Side-chain changes in a minibinder against a Priestia peptidase M48 domain-containing protein

The target is a peptidase M48 domain-containing protein from Priestia, possibly just one domain of it: MDLANFGNELISKINAELRMKLKFRSDSTIEHTAFYVSSEECIEVNEGLLEEEARAKNINLKDYTYIIISHEIGHALDKQLPKIDTKIQRFERILKTQGYKEEIANRLMMCKLEAEQNAWNHAENIVTPKFNLLFNQIKSESLKKSKENFKLEKQLLKLKLKR

The starting design is a 79-residue minibinder: SNLTKEELAQVLREAIPALKKLVKNHEEQGGGKKLEIAEEALAIAQIDLAYVENNELTKEEIAAIEQRLDAPIEEVLSH

This is the structural model for those sequences.
Amino acid sequence: MDLANFGNELISKINAELRMKLKFRSDSTIEHTAFYVSSEECIEVNEGLLEEEARAKNINLKDYTYIIISHEIGHALDKQLPKIDTKIQRFERILKTQGYKEEIANRLMMCKLEAEQNAWNHAENIVTPKFNLLFNQIKSESLKKSKENFKLEKQLLKLKLKR
Amino acid sequence: SNLTKEELAQVLREAIPALKKLVKNHEEQGGGKKLEIAEEALAIAQIDLAYVENNELTKEEIAAIEQRLDAPIEEVLSH
């Protein structure tokens, strides 16, 4: 599969349908499987990492790529994301300057989870209905892993900041 | 650093299980940079815990090990 051509065609279609000006890059050197770069309005993917994830989950690469790119488009569609990002930065600053506070750490993690939930909610509106079962499977697993990872990150943050 | 050797060892012992779970989760998600960061943090913590448990430490060595733990944790936390 030519993932770069697939991604460009998908983004072009979304831009026309939703009157957006999203950019797309396929780049084997980036650190994330996929990422929305809000300052550039660009969706980046790492084809190698996408292939590894699709294989690990036993999911067709084209279908997986479509759903994952749709998730990143979901971030681009989220009008709350700038406000969520501002809250994240503020909570991070409070923890750095005032030390560990459980309430602030919880709010920080909930903001990160909210951003992911919002992206999936928007993606649900753009993914074609024939993928509904696969989409819900990937969304559910992704959100479960996000919750677990944010909890573990909070544990590490607490260990770092409570000393 | 205000930590004793025993307190430093305890911090390392608490960090290692969380890091192991993060490594496992990122492996199941196909790897990537987050996996690399978590693996490096875990490896450093494991090496340093072994050193702390087998050696007498100066205050300077305790502070250095504390910094060596905290820097990769900060990287793990900063997506």

The site lies mainly along a helical stretch of the target, where Leu152, Leu156, Leu157 and Leu159 form a hydrophobic patch. The target's Lys145, Asn149 and Glu153 sit toward one end, and its Lys160 and loop residue Arg163 at the other. The binder lays helices 1 and 3 against this stretch, while helix 2 reaches Glu31 in a separate target loop. All structures and binding outcomes here are computed predictions, not measurements. Each mutant is made from the best design so far, which I call the parent, and is compared with it.

In the model, p.Val76Asn appears to impair binding severely. Val76, on binder helix 3, only grazes target Leu156, yet the mutant cannot be placed on the target with any confidence. So slight a contact hardly explains the result. Valine may help hold the binder's own helices together, a job that polar asparagine would do poorly.

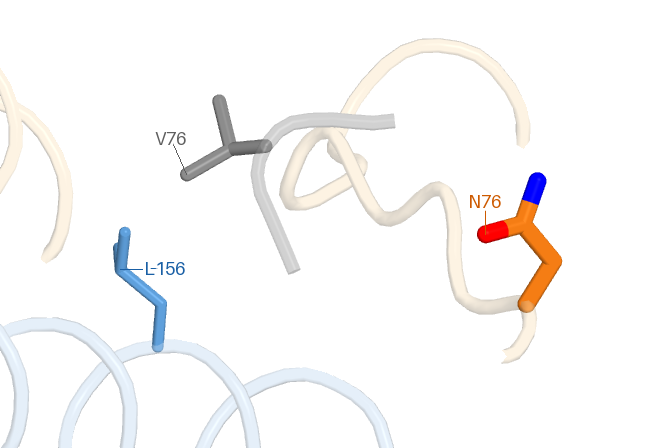
The p.Val76Asn mutant laid onto the parent's pose near target Leu156, with the old side chain gray, the new one orange and target residues blue. Each close-up shows one of several predicted models, with close polar atoms joined by dashes; the description keeps to bonds found in a majority of the models.

The combination p.Leu3Val + p.Leu22Val + p.Glu28Lys is predicted to weaken binding greatly. Binder loop position 3 still touches target Arg163. On helix 1, the shorter Val22 keeps target Leu152 but loses Asn149, and the charge reversal at 28 removes a salt bridge to target Lys145. Target Leu156 loses the binder's Ala18 and Leu19 while picking up Leu77, and binder Gln29 no longer hydrogen bonds to Asn149. Helix 1 seems less well seated, though no single change can be blamed.

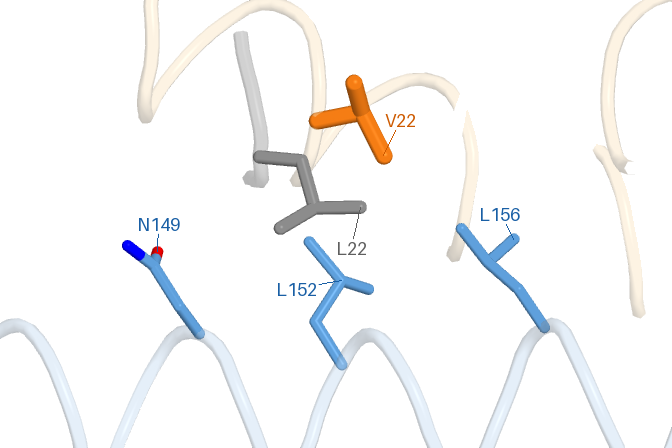
The p.Leu22Val change with target Asn149, Leu152 and Leu156.

With p.Glu74Tyr, predicted target engagement is far below the parent's. Glu74, on binder helix 3, lies against target Lys160 and forms a salt bridge with it, whereas the mutant has no reliable docked arrangement. The likely problem is trading a negative charge for a bulky neutral ring at the positive end of the site.

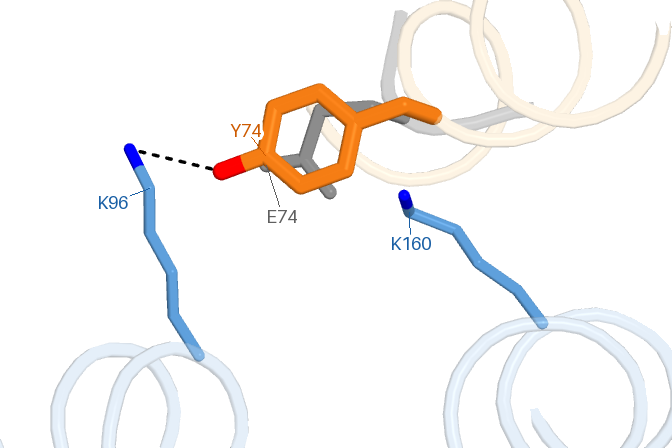
The p.Glu74Tyr change with target Lys96 and Lys160.

When p.Leu22Lys + p.Glu66Lys + p.Glu74Lys is modeled, the complex is strongly destabilized. In the parent, Leu22 rests on target Asn149 and Leu152, while Glu66 and Glu74 pair with target Arg163 and Lys160. The mutant's placement is too uncertain to read contacts from. Charge repulsion and a lysine forced into a packing position are both plausible causes.

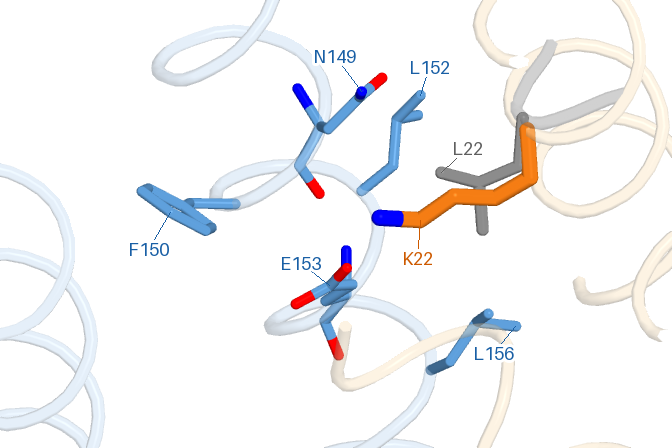
The p.Leu22Lys change, with the mutant laid onto the parent's pose, among target Asn149, Phe150, Leu152, Glu153 and Leu156.

The single change p.Val11Gln appears to impair predicted binding badly. Val11, on binder helix 1, sits against target Arg163, and glutamine keeps that contact while adding a hydrogen bond. The contacts therefore don't explain the loss. Perhaps the position is sheltered enough that stripping water from an amide costs more than the new bond returns.

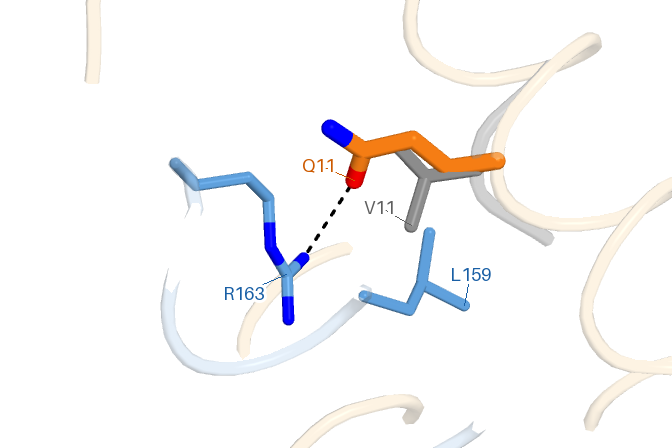
The p.Val11Gln change with target Leu159 and Arg163.

For p.Lys21Asp + p.Gln29Tyr + p.Lys33Glu, the prediction is much weaker binding. On the parent's helix 1, Lys21 touches target Leu152, and Gln29 touches target Lys145 and hydrogen bonds to Asn149. Lys33, on helix 2, meets target Glu31. No trustworthy pose emerges for the mutant. Aspartate is a poor helix former, tyrosine is bulky, and Glu33 could repel the target's glutamate, but these effects cannot be separated here.

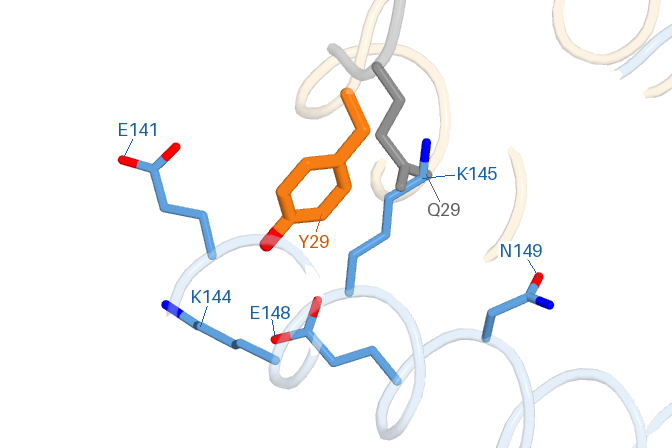
The p.Gln29Tyr change with target Glu141, Lys144, Lys145, Glu148 and Asn149.

The computed effect of p.Leu77Phe is reduced engagement relative to the parent. At this position on binder helix 3, leucine and phenylalanine both contact target Glu153 and Leu157. Since the partners are the same and both side chains are hydrophobic, I would guess that the larger, flat ring fits the space less well.

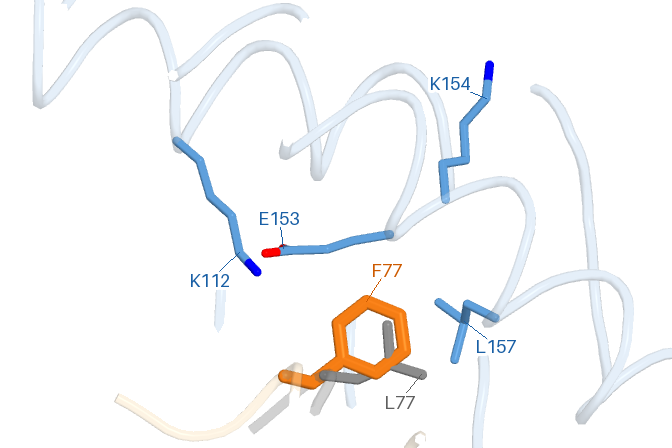
The p.Leu77Phe change with target Lys112, Glu153, Lys154 and Leu157.

When p.Ala18Pro is modeled, the complex is stabilized, and this mutant becomes the parent. Ala18, on binder helix 1, touches only target Leu156, while proline also reaches Leu152 and Gln155. Proline is usually risky in a helix because it lacks a backbone NH and can cause a bend. Here its compact nonpolar ring probably covers the leucine patch well enough to outweigh that cost.

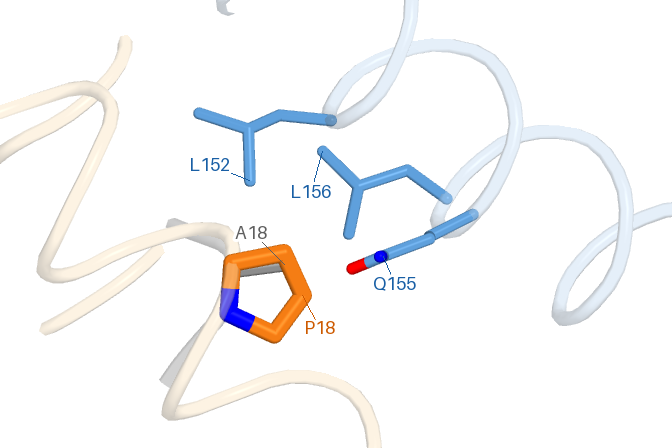
The p.Ala18Pro change with target Leu152, Gln155 and Leu156.

In the model, p.Glu14Gln + p.Gly30Ser + p.Lys33Glu appears to impair binding. Binder position 14 stays on target Leu159. In a binder loop, Ser30 turns glycine's glancing approach into packing against target Glu52 and Glu53, with a hydrogen bond to the latter. However, binder Glu33 now puts a like charge beside target Glu31, and binder Pro18 loses Leu152. These costs may outweigh whatever the serine adds.

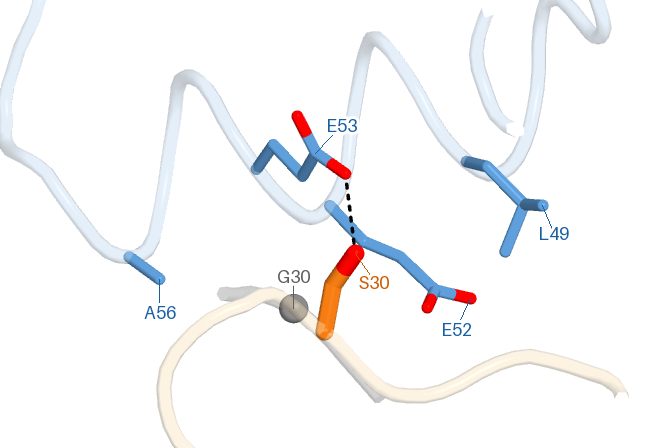
The p.Gly30Ser change with target Leu49, Glu52, Glu53 and Ala56.

The change p.Glu39Gln is predicted to leave binding about the same, so the parent stays. Neither side chain at this position on binder helix 2 makes a lasting contact with the target, which is presumably why removing the charge matters so little.

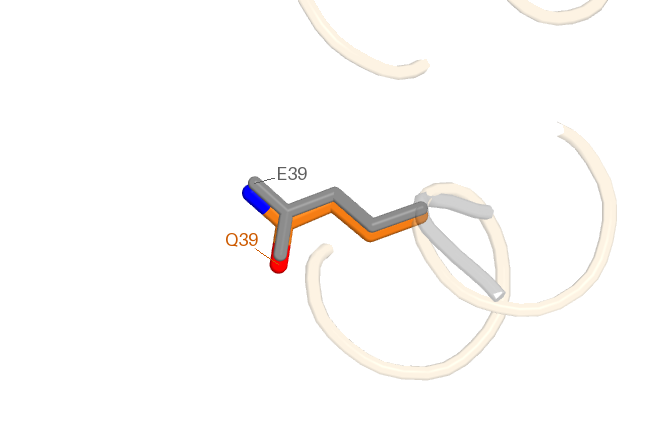
The p.Glu39Gln change, with no target residue near enough to be drawn.

With p.Glu66Arg, predicted engagement falls below the parent's. Glu66, on binder helix 3, lies against target Arg163 and forms a salt bridge with it. The new arginine instead hydrogen bonds to the target backbone at Leu159 and Lys160, and the binder's Leu3 and Val11 lose Arg163 too. This suggests that the glutamate also holds the target's arginine where other binder residues can pack around it.

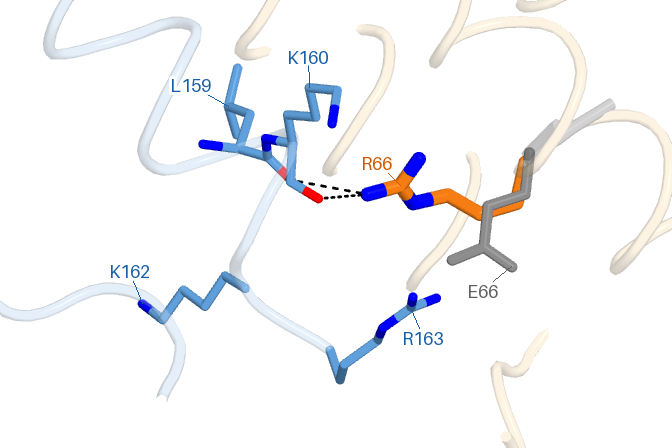
The p.Glu66Arg change with target Leu159, Lys160, Lys162 and Arg163.

Modeling p.Leu3Phe + p.Glu14Pro + p.His79Met gives a much less stable complex. Binder positions 3 and 14 keep their target partners, Arg163 and Leu159. At the binder's C-terminus, His79 touches and hydrogen bonds to target Glu31, whereas Met79 makes a backbone hydrogen bond to target His32. Binder Glu66 loses Arg163, salt bridge included, and Pro18 loses target Leu152. A second proline may distort helix 1, but that change is not tested alone.

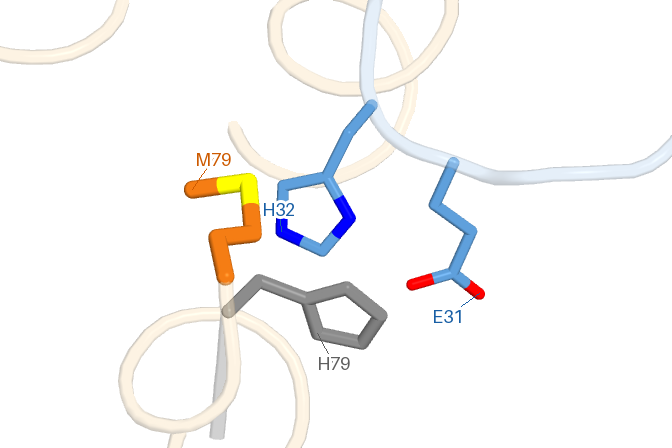
The p.His79Met change with target Glu31 and His32.

On its own, p.Leu22Ile appears to impair modeled binding. The binder's isoleucine keeps target Leu152 but exchanges Asn149 for Leu156, and nearby Pro18 loses its own contact with Leu152. The two side chains are the same size, so shape is the likely issue: branching next to the backbone may change how helix 1 settles on the target.

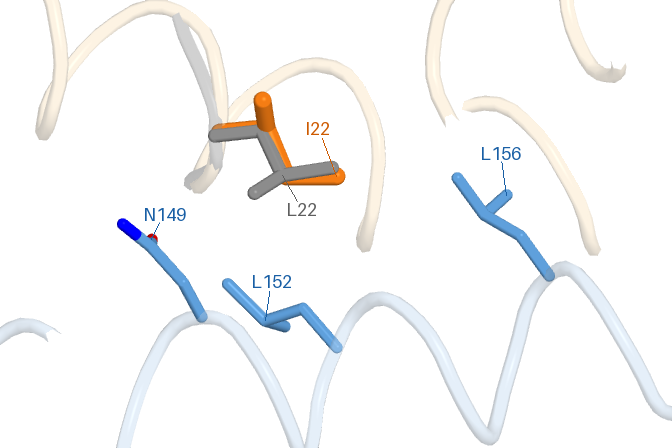
The p.Leu22Ile change with target Asn149, Leu152 and Leu156.

The combination p.Lys20Glu + p.Lys21Gly + p.Ile47Lys is predicted to strengthen binding, and all three changes join Pro18 in the new parent. Binder positions 20 (helix 1) and 47 (helix 2) have no persistent target contact before or after. Gly21 gives up most of the lysine's contact with target Leu152, while binder Leu22 gains target Glu153 and Leu3 slips away from Arg163. The contacts offer no clear explanation. Removing two lysines from helix 1 might let it sit more comfortably against a lysine-rich target helix, but the credit belongs to the set.

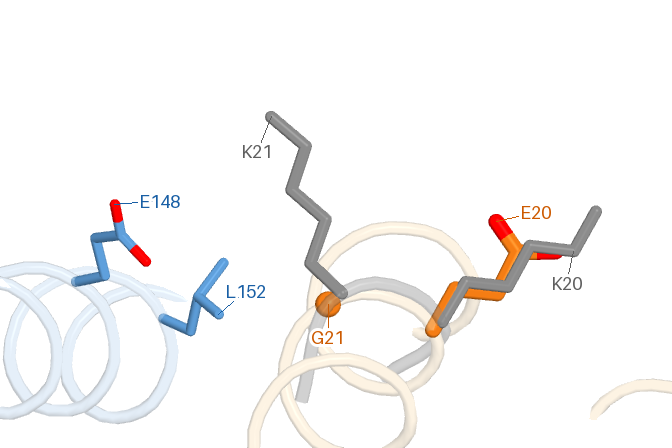
The p.Lys21Gly and p.Lys20Glu changes with target Glu148 and Leu152.

For p.Leu3Met + p.Leu22Met + p.Glu74Ser, computed engagement is lower than the parent's. Binder Met3 regains target Arg163, and Met22 keeps target Leu152 and Glu153 but trades Asn149 for Leu156. Ser74 offers target Lys160 a hydrogen bond in place of a salt bridge. Elsewhere on the binder, Glu28 gains packing against Lys145, Glu14 leaves Leu159, and Asn25 loses its hydrogen bond to Asn149. The missing charge pair and the looser hold on Asn149 are both reasonable suspects.

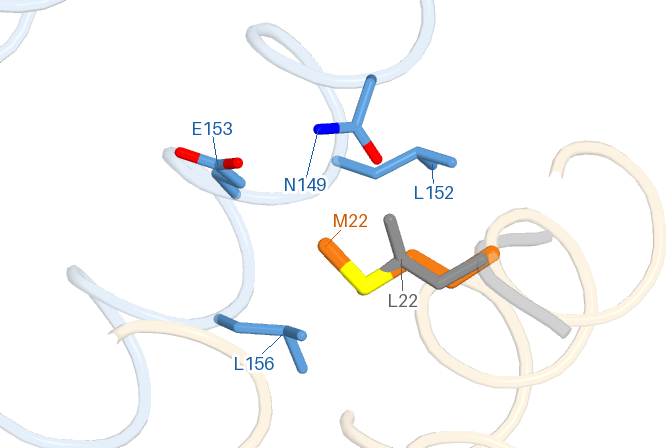
The p.Leu22Met change with target Asn149, Leu152, Glu153 and Leu156.

In the prediction, p.Val11Ile + p.Glu14Leu + p.Glu74Leu appears to impair binding severely. Val11 in this parent touches both target Leu159 and Arg163, but isoleucine keeps only Arg163. Binder Leu14 stays on Leu159, and Leu74 lies against target Lys160 without being able to pair with its charge. Binder Glu28 gains packing against Lys145, while Leu22 loses Glu153 and His79 loses its hydrogen bond to target Glu31. The extra hydrophobic surface seems a poor substitute for what is given up.

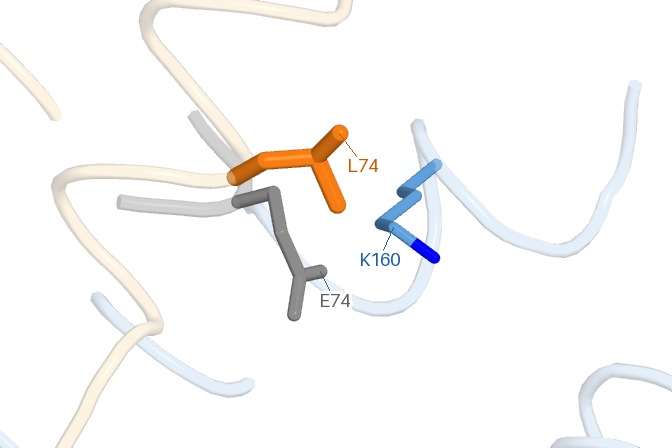
The p.Glu74Leu change with target Lys160.

The change p.Leu77Glu is predicted to weaken binding greatly. The binder shifts on the target, and position 77 leaves target Glu153 and Leu157 for target Phe35. Binder Asn25 picks up Lys145 and a hydrogen bond to Glu148, but Glu74 loses Lys160 entirely and His79 no longer hydrogen bonds to target Glu31. A carboxylate is probably unwelcome between a leucine and another glutamate, which would account for the shift.

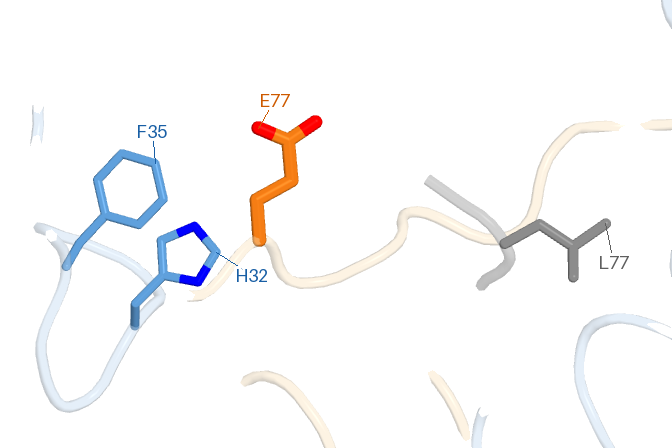
The p.Leu77Glu change, with the parent laid onto the new pose, near target His32 and Phe35.

When p.Leu19Tyr + p.Gly21Tyr + p.Gly31Met is modeled, the complex is strongly destabilized. On binder helix 1, Tyr19 largely loses the leucine's contact with target Leu156, while Tyr21 leans on target Leu152 and hydrogen bonds to Glu148. Binder loop residue Met31 settles on target Leu49, which glycine only brushes. Binder Leu3 regains Arg163, and binder Lys34 hydrogen bonds to the backbone of target Glu31, although binder Glu75 brings a like charge near that residue. Meanwhile, binder Leu22 loses Asn149 and Glu153, and Asn25 loses its bond to Asn149. The added bulk may create new contacts by prying established ones apart.

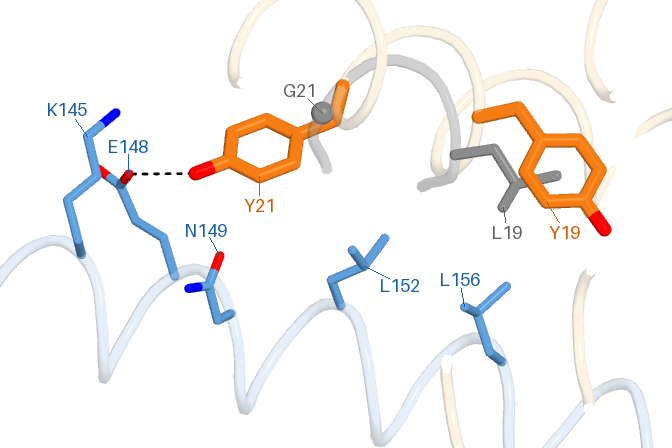
The p.Gly21Tyr and p.Leu19Tyr changes with target Lys145, Glu148, Asn149, Leu152 and Leu156.

The best design overall carries p.Ala18Pro + p.Lys20Glu + p.Lys21Gly + p.Ile47Lys. It is predicted to bind far better than the starting design, and its interface is modeled with confidence.

Its sequence is: SNLTKEELAQVLREAIPPLEGLVKNHEEQGGGKKLEIAEEALAIAQKDLAYVENNELTKEEIAAIEQRLDAPIEEVLSH

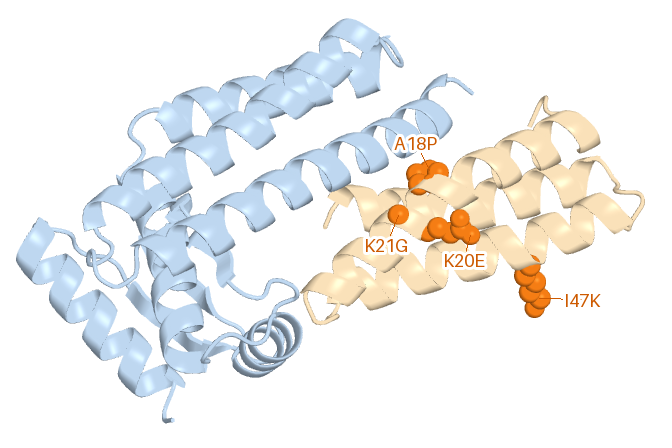
The whole final complex, with the target pale blue, the binder pale orange and the side chains that differ from the start shown as orange spheres.

For this target, the predictions favor closely fitted nonpolar side chains over the leucine patch, supplied by the binder's Val11, Pro18, Leu19, Leu22, Ile73 and Leu77. Shape seems to matter as well as hydrophobicity: proline does better than alanine at 18, leucine better than isoleucine at 22, and leucine better than phenylalanine at 77. Valine is preferred to the polar replacements tried at 11 and 76, even though Val76 hardly meets the target.

Around that patch, the predictions favor acidic residues facing target Lys160 and Arg163. Single changes support glutamate at binder positions 66 and 74, and Asp70 makes a similar salt bridge but is never varied. Toward the other end, the final model has binder Asn25 hydrogen bonded to target Asn149, Gln29 against target Lys145, and Lys33 and His79 beside target Glu31. Glycine is acceptable at binder position 21, at least alongside Glu20 and Lys47.

The predictions argue against neutralizing or reversing the acids at 66 and 74, and against putting polar or charged groups in the nonpolar positions. On the weaker evidence of combined changes, they also disfavor an acid at binder position 33 and large aromatic rings along the contact face of helix 1. Several mutants gain a hydrogen bond and still do worse in the model, so judge any new contact by whether the existing packing and salt bridges survive it.